Target, a 3'-5' exoribonuclease from Marinomonas: MKVIVTDIETKDTLQTAVILSIGAVVVDTDTLTIGETFYCVMDENQPGRTVSESTMVWWEKQKKENPEAWSAAFPRYSMTFLKEGLNIFKEWIEETGIKRPQVFGNGPEFDNMILEHAFKTELGRSAPWDFGSNQSIRTAVLFGRELLGINPKYELSFEGCQHIAISDALHEARTLIEILKAFKGALKTEVAA

Starting nanobody, numbered sequentially along its chain: EVQLVESGGGLVQAGDSLRLSCTASGRTSGIWAAAWFRQAPGKEREFVSVIILPSGDTDYADSVRGRFSISADSAKNTVYLQMNSLKPEDTAVYYCAVPRYIIPPDVPRAKWYKHWGQGTQVTVSS

Structure prediction before any mutation:
């Protein structure tokens, strides 16, 4: 089946957070391949959305320690506004042709819930996936570690820049693929035995 | 696959104007930005101009600001670069480039543009 892996960058951890960027990628769980990608950086001026002091302290630290991630989150150019960014994300999801997609956040209680809140408040509609379709990379990682003795989240080399939404989404997708590969390998060995 | 075709290049004299066109065909959904880059012989490809289609925002390299203007006609899937007050230094191959379903944070950087035209030559004689 095809699933969506998404990651966001924000200025808060509440559902009402200012959303700086959305990264997403299609994963085919049958072929274990990465498909279409999405990446949108949005203007930080989002009236009614929240900013936390602790998150901004963290971004100030990134400005010094990871300037590429900071520059991506706070671009010099006017990109697009939150409402338009959400519409573009919805259109991308629809163009994938995936019916009622399973959507993986790193944890859905952050990525997916913040996006769902934004869809409701900005567009007056639900996110383009079912509430029961929210899935967790962290849960997959836990099972890989506890059942298979692998930890690809930390064992795979990171490609790109950490804390850039599309780079993080791709790393999460590669992590998911390695975990699925290992589960499929274990089943194949058991059946042959 | 999206395909990009540039046109409108040619030989002109310093001070002349020229208008380049870039028409997209194929899978054109999800094109939300379009840019012009140029490359002179023996030099690196450099940013010229960009338009962000949802907002209409534009930006320009300092070397062309005030002389070049980028615009779009969404109905025709076409982006234009109007080049006024051309100088010999503007001589280059001009490339149209688009990202698909990417609105990049650093639009001057070529790495964000996955789809490129073949280029059109602009030559400005003194």

All structures and effects here are computed, not measured, and come from comparing modelled interfaces.

What does W32->H in the binder's CDR1 do?

Prediction: The mutant is expected to be a much stronger binder and becomes the running best. The smaller, more polar histidine rests against target I88 as the tryptophan did, so the contacts do not explain the gain.

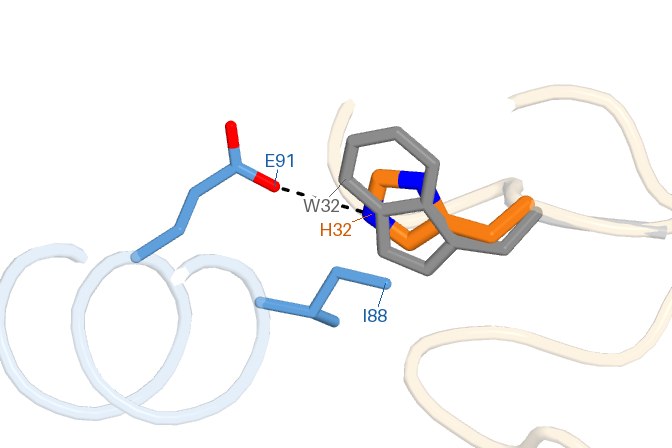
W32->H near target I88 and E91, with the old side chain gray, the new one orange and target residues blue. These views use one predicted model apiece and draw its polar contacts as dashes; only those that persist from model to model count as bonds in the text.

What follows from S55->K and D57->E in CDR2, with R100->G and I103->V in CDR3?

Prediction: Binding is far less likely, by the model, which cannot place the mutant reliably. It is dropped. Binder S55 had no lasting contact, but D57 hydrogen-bonded to target S78, R100 formed a salt bridge with target E95, and I103 paired its backbone with target Y39 and V41 while touching C40. Disturbing any of these could be responsible.

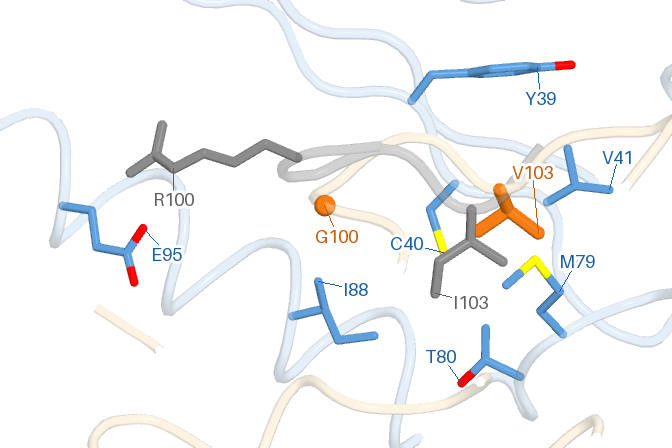
I103->V and R100->G, with target Y39, C40, V41 and E95.

How does P54->K in CDR2 fare together with P104->G, D106->I and P108->L in CDR3?

Prediction: Predicted affinity increases, and this becomes the running best. Binder K54 adds a salt bridge to the existing contact with target E84. I106 lies against target Y39, whereas the aspartate only grazed Y77. G104 makes glancing contacts, and position 108 stays free. Binder I103 gains target I88, W112 shifts from target Y39 to L170, and K111 loses its salt bridge to target E68. Charge pairing and nonpolar packing may both help, though no mutation is isolated.

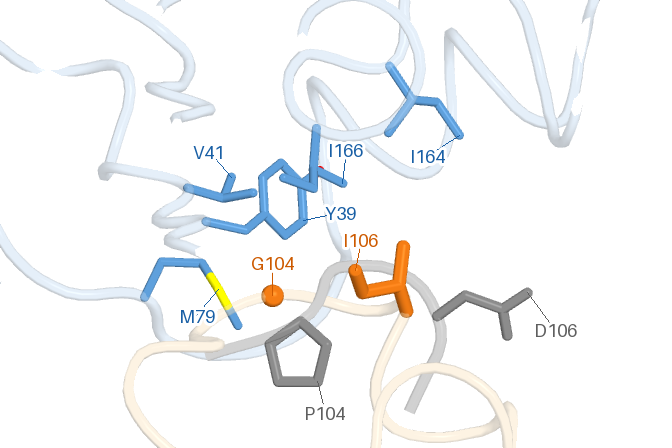
D106->I and P104->G near target Y39, V41 and M79, with the old binder laid onto the new pose.

What about S55->K in CDR2 with I102->M in CDR3?

Prediction: Predicted affinity is essentially unchanged, so the running best stays. Binder K55 hydrogen-bonds to target S78, which the serine only brushed, and lies along M79 and T80. The longer M102 extends its contact from target Y39 to T37 and F38. Binder R100 loses its salt bridge to target E95, perhaps offsetting these additions.

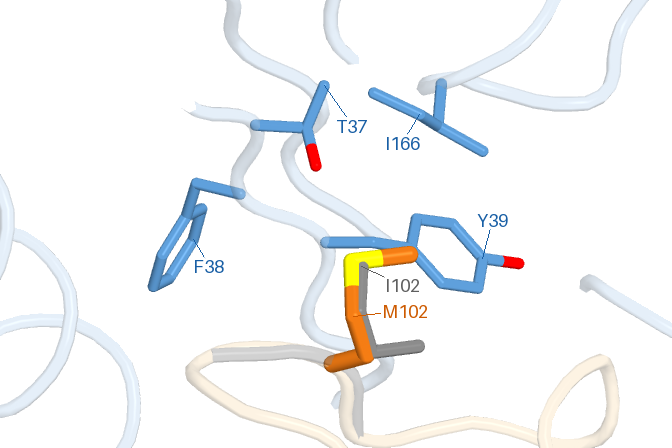
I102->M beside target T37, F38 and Y39.

Do D57->M in CDR2 and R109->H in CDR3 make a difference?

Prediction: The mutant is about as likely to bind, by the model, and is not kept. Binder M57 settles against target Y77, which the aspartate only skimmed, and I52 and I103 pick up target M79. H109 gives up the arginine's salt bridge to target E68, so that bridge appears dispensable.

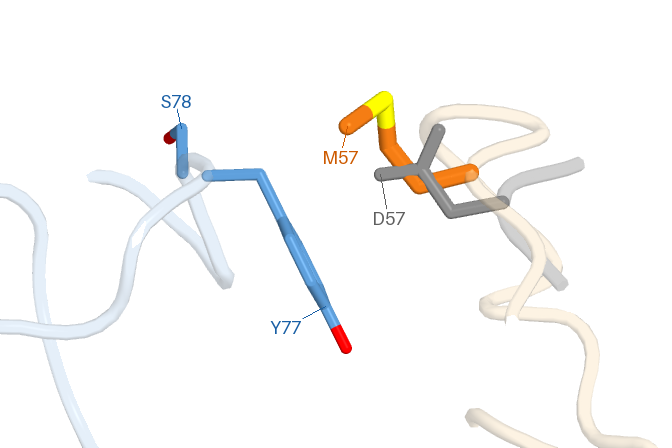
D57->M beside target Y77 and S78.

What happens with S29->V in CDR1 plus Y101->H, I106->V and R109->N in CDR3?

Prediction: This set is computed to be strongly unfavorable and is discarded. Binder H101 retains the tyrosine's hydrogen bonds and its contacts with target F38 and W92, but no longer covers I88, E91 or E95. V29 touches target E95 without the serine's hydrogen bond, and V106 stays on target Y39. Salt bridges from binder positions 100 and 109 disappear, and binder R65 nears the like-charged target R76. The smaller ring at 101 is one plausible cause.

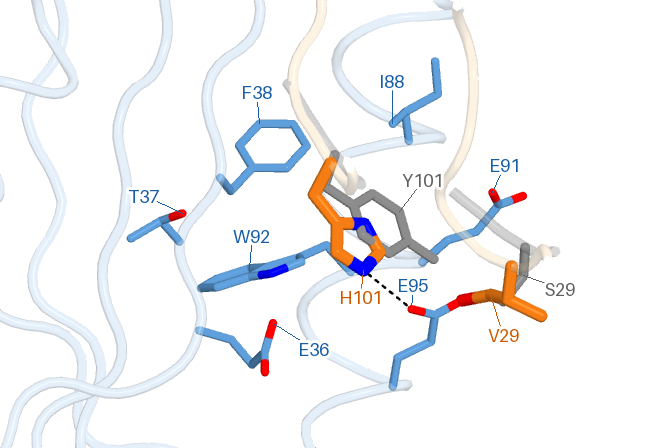
Y101->H and S29->V, with target F38, I88, E91, W92 and E95.

How do the neighboring CDR3 mutations Y101->L and I102->V turn out?

Prediction: A much weaker binder is expected, with no dependable pose, and the running best stands. Binder Y101 lay among target F38, I88, E91, W92 and E95, and I102 against target Y39. Leucine lacks the broad ring and hydroxyl that suit this partly aromatic, partly acidic site, though the shorter valine may contribute too.

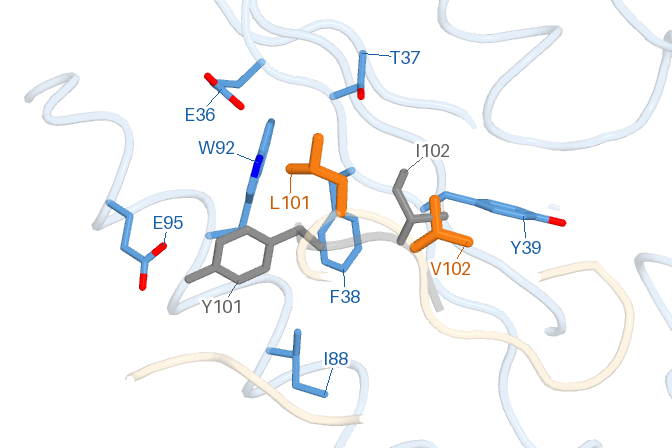
Y101->L and I102->V, with target F38, Y39, I88 and W92.

What is the effect of D57->I in CDR2 with I106->F in CDR3?

Prediction: Predicted affinity decreases, and neither mutation is kept. Binder I57 trades faint contacts with target Y77 and S78 for packing on M79. F106 reaches beyond target Y39 to I164 and I166, while binder W112 loses target L170. The bulky ring may displace W112, canceling the benefit of its own wider reach.

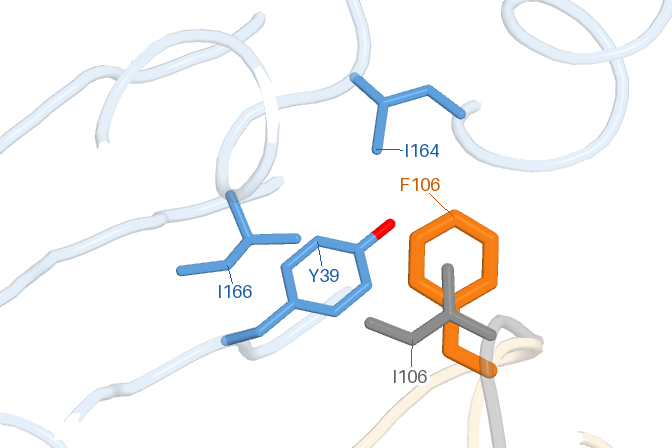
I106->F among target Y39, I164 and I166.

What do Y101->R and P105->W in CDR3 bring?

Prediction: By the model, the mutant is far less likely to bind, and it is set aside without a trustworthy pose. Arginine could complement target E91 and E95, but probably cannot replace the tyrosine's ring against F38, I88 and W92. Tryptophan may also be too large where binder P105 fitted against target A72 and P75.

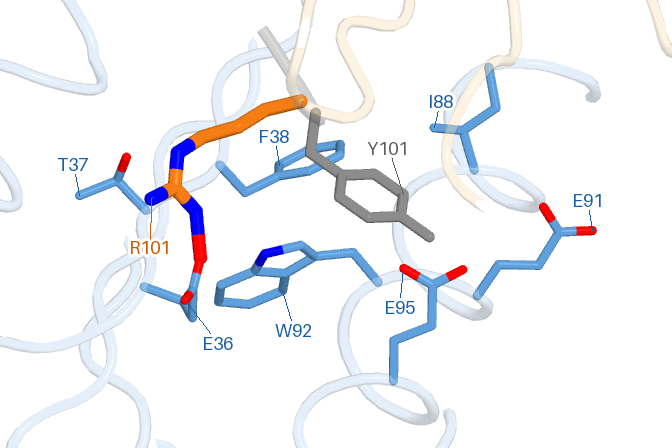
Y101->R, with target F38, I88, E91, W92 and E95.

How does S29->K in CDR1 do alongside R109->D in CDR3?

Prediction: The pair is computed to be favorable and enters the running best. Binder S29 hydrogen-bonded to target E95, whereas K29 forms salt bridges with both E91 and E95. Positive charge suits this acidic helix face and may account for the gain. D109 abandons target E68 and R100 lets go of target E95, while binder Y101 moves its hydrogen bond from target E95 to E91 and I106 gains target I164.

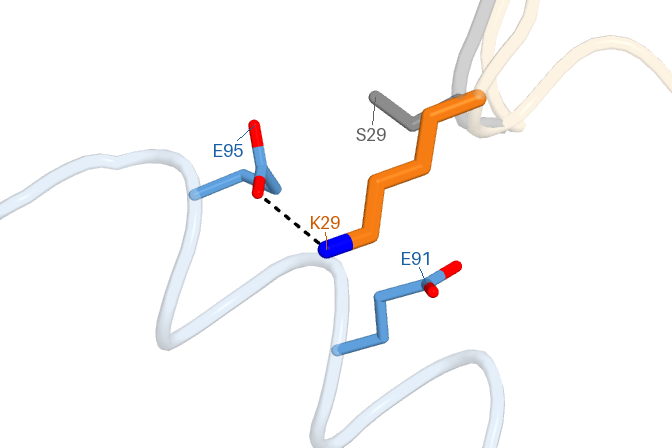
S29->K beside target E91 and E95.

What comes of V107->Y, L108->R and A110->E in CDR3?

Prediction: This is expected to be a stronger binder and takes over as the running best. None of these positions holds a lasting target contact before or after. Binder P105 gains target Y77, and K29 loses its salt bridge to target E91. A change in loop shape is possible, but the contacts offer no clear explanation.

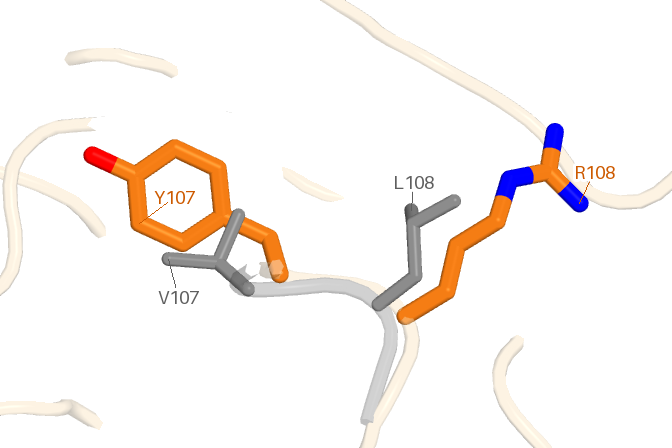
V107->Y and L108->R, with no target residue close enough to draw.

Does I106->L in CDR3 matter?

Prediction: Predicted affinity decreases sharply, so isoleucine stays. Leucine touches the same target residues, Y39 and I164, yet binder D59 and P105 both lose hold of target Y77. The different branching may shift the loop, suggesting that exact shape matters here beyond nonpolar character.

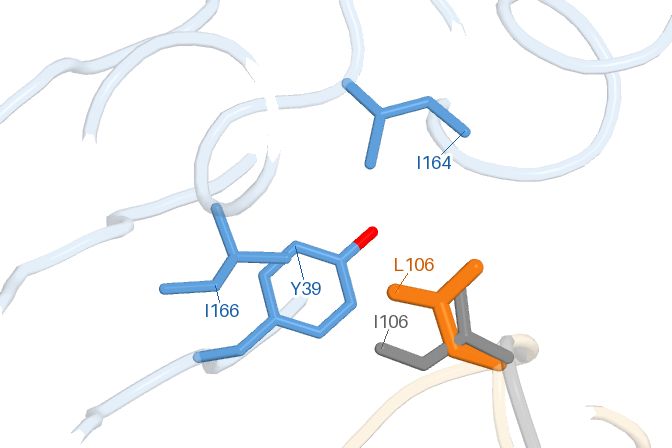
I106->L among target Y39, I164 and I166.

What does D59->F in CDR2 do?

Prediction: The mutation is computed to be unfavorable and is not adopted. Phenylalanine still contacts target Y77 but cannot make the aspartate's hydrogen bond, and binder I52 loses its contact with that tyrosine. Target Y77 seems to prefer a polar partner here.

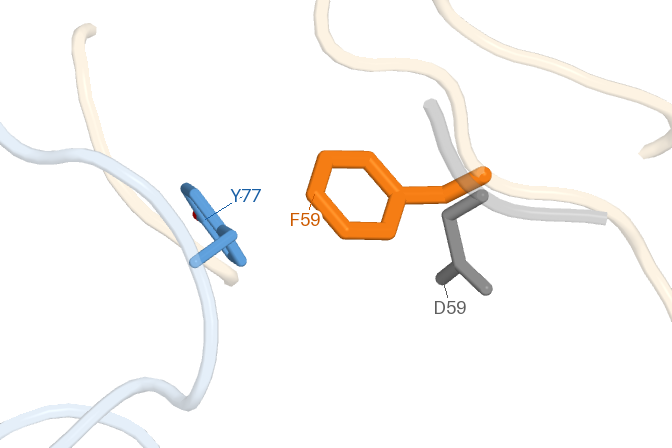
D59->F beside target Y77.

How does K29->R in CDR1 fare with I103->W, G104->F and P105->M in CDR3?

Prediction: The mutant is expected to be a far weaker binder, lacks a credible pose and is dropped. Arginine preserves the charge that paired binder K29 with target E95. The other mutations add bulk where binder I103 paired with the target's Y39 to V41 strand, G104 skimmed it, and P105 nestled among target V41, A72, P75 and Y77. Crowding is a likely cause.

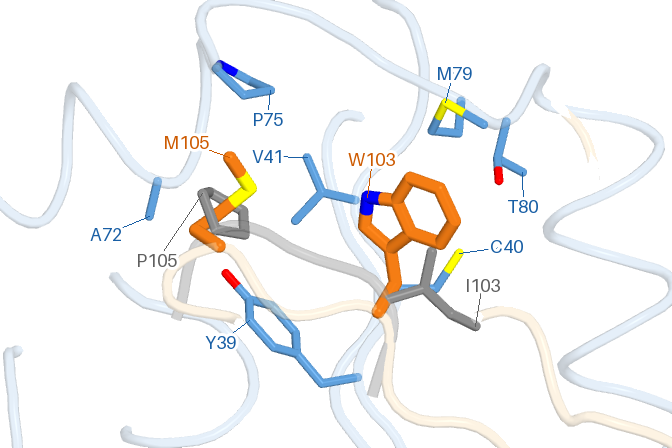
I103->W and P105->M, with target Y39, C40, V41, A72 and P75.

What results from R100->F and Y101->S in CDR3?

Prediction: Binding becomes much less likely, by the model, and no pose is convincing, so the running best holds. Binder R100 only grazed target T37, whereas Y101 covered target F38, I88 and W92 and hydrogen-bonded to E91. Serine probably leaves that site unfilled, although F100 may share the blame.

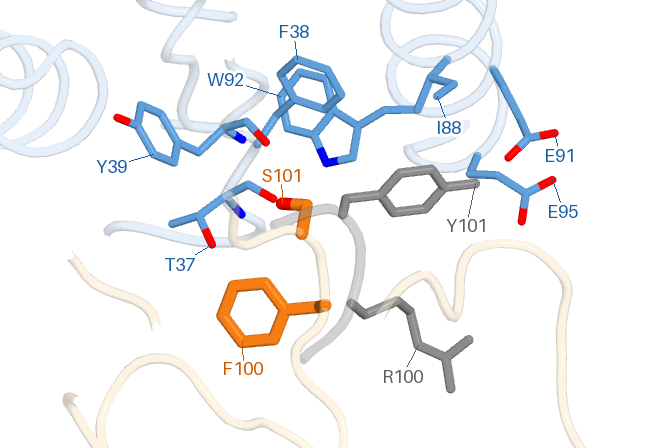
Y101->S and R100->F laid onto the earlier design's pose, with target T37, F38, I88 and W92.

And D59->M in CDR2 with R100->D in CDR3?

Prediction: Predicted affinity falls steeply, and both are rejected. Binder M59 touches target Y77 without the hydrogen bond, and I52 loses that contact. D100 sits more firmly on target T37 than the arginine did, but binder K29 comes away from target E91 and E95. Negative charge near this acidic patch may compound the lost bond.

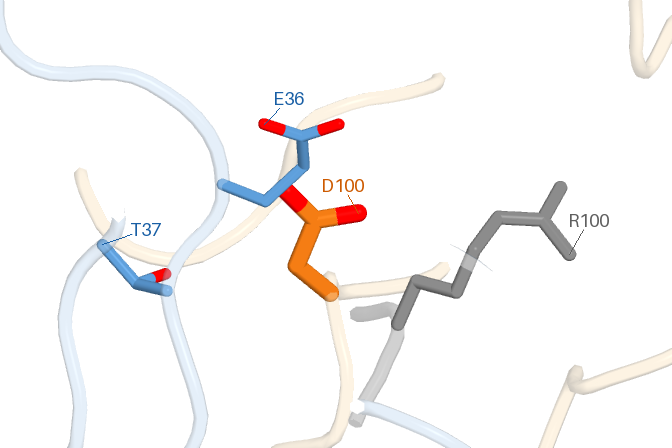
R100->D beside target E36 and T37.

The best design overall, expected to be a much stronger binder than the start, is: EVQLVESGGGLVQAGDSLRLSCTASGRTKGIHAAAWFRQAPGKEREFVSVIILKSGDTDYADSVRGRFSISADSAKNTVYLQMNSLKPEDTAVYYCAVPRYIIGPIYRDEKWYKHWGQGTQVTVSS

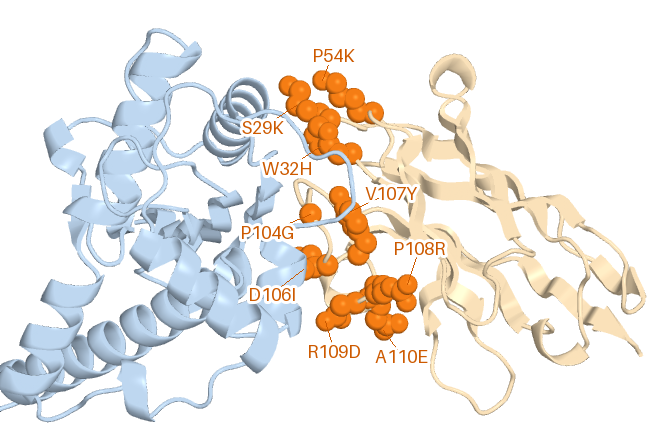
The final complex, with the target pale blue, the binder pale orange and side chains that differ from the start as orange spheres.

The predictions favor a CDR3 that pairs its backbone with the target's Y39 to V41 strand through binder Y101 and I103, with the tyrosine ring against target F38, I88 and W92. They favor compact G104 and P105, isoleucine at 106 against target Y39 and I164, and W112 on target I166 and L170.

Around this core, the model prefers histidine to tryptophan at binder position 32, positive R27 and K29 facing target E95, K54 facing target E84, and D59 hydrogen-bonding to target Y77. It argues against nonpolar residues at 59, added bulk at 103 to 105, and replacing R100, Y101 or I106, although of these only the changes at 59 and 106 are tested alone. Extra contacts by themselves do not reliably raise predicted affinity.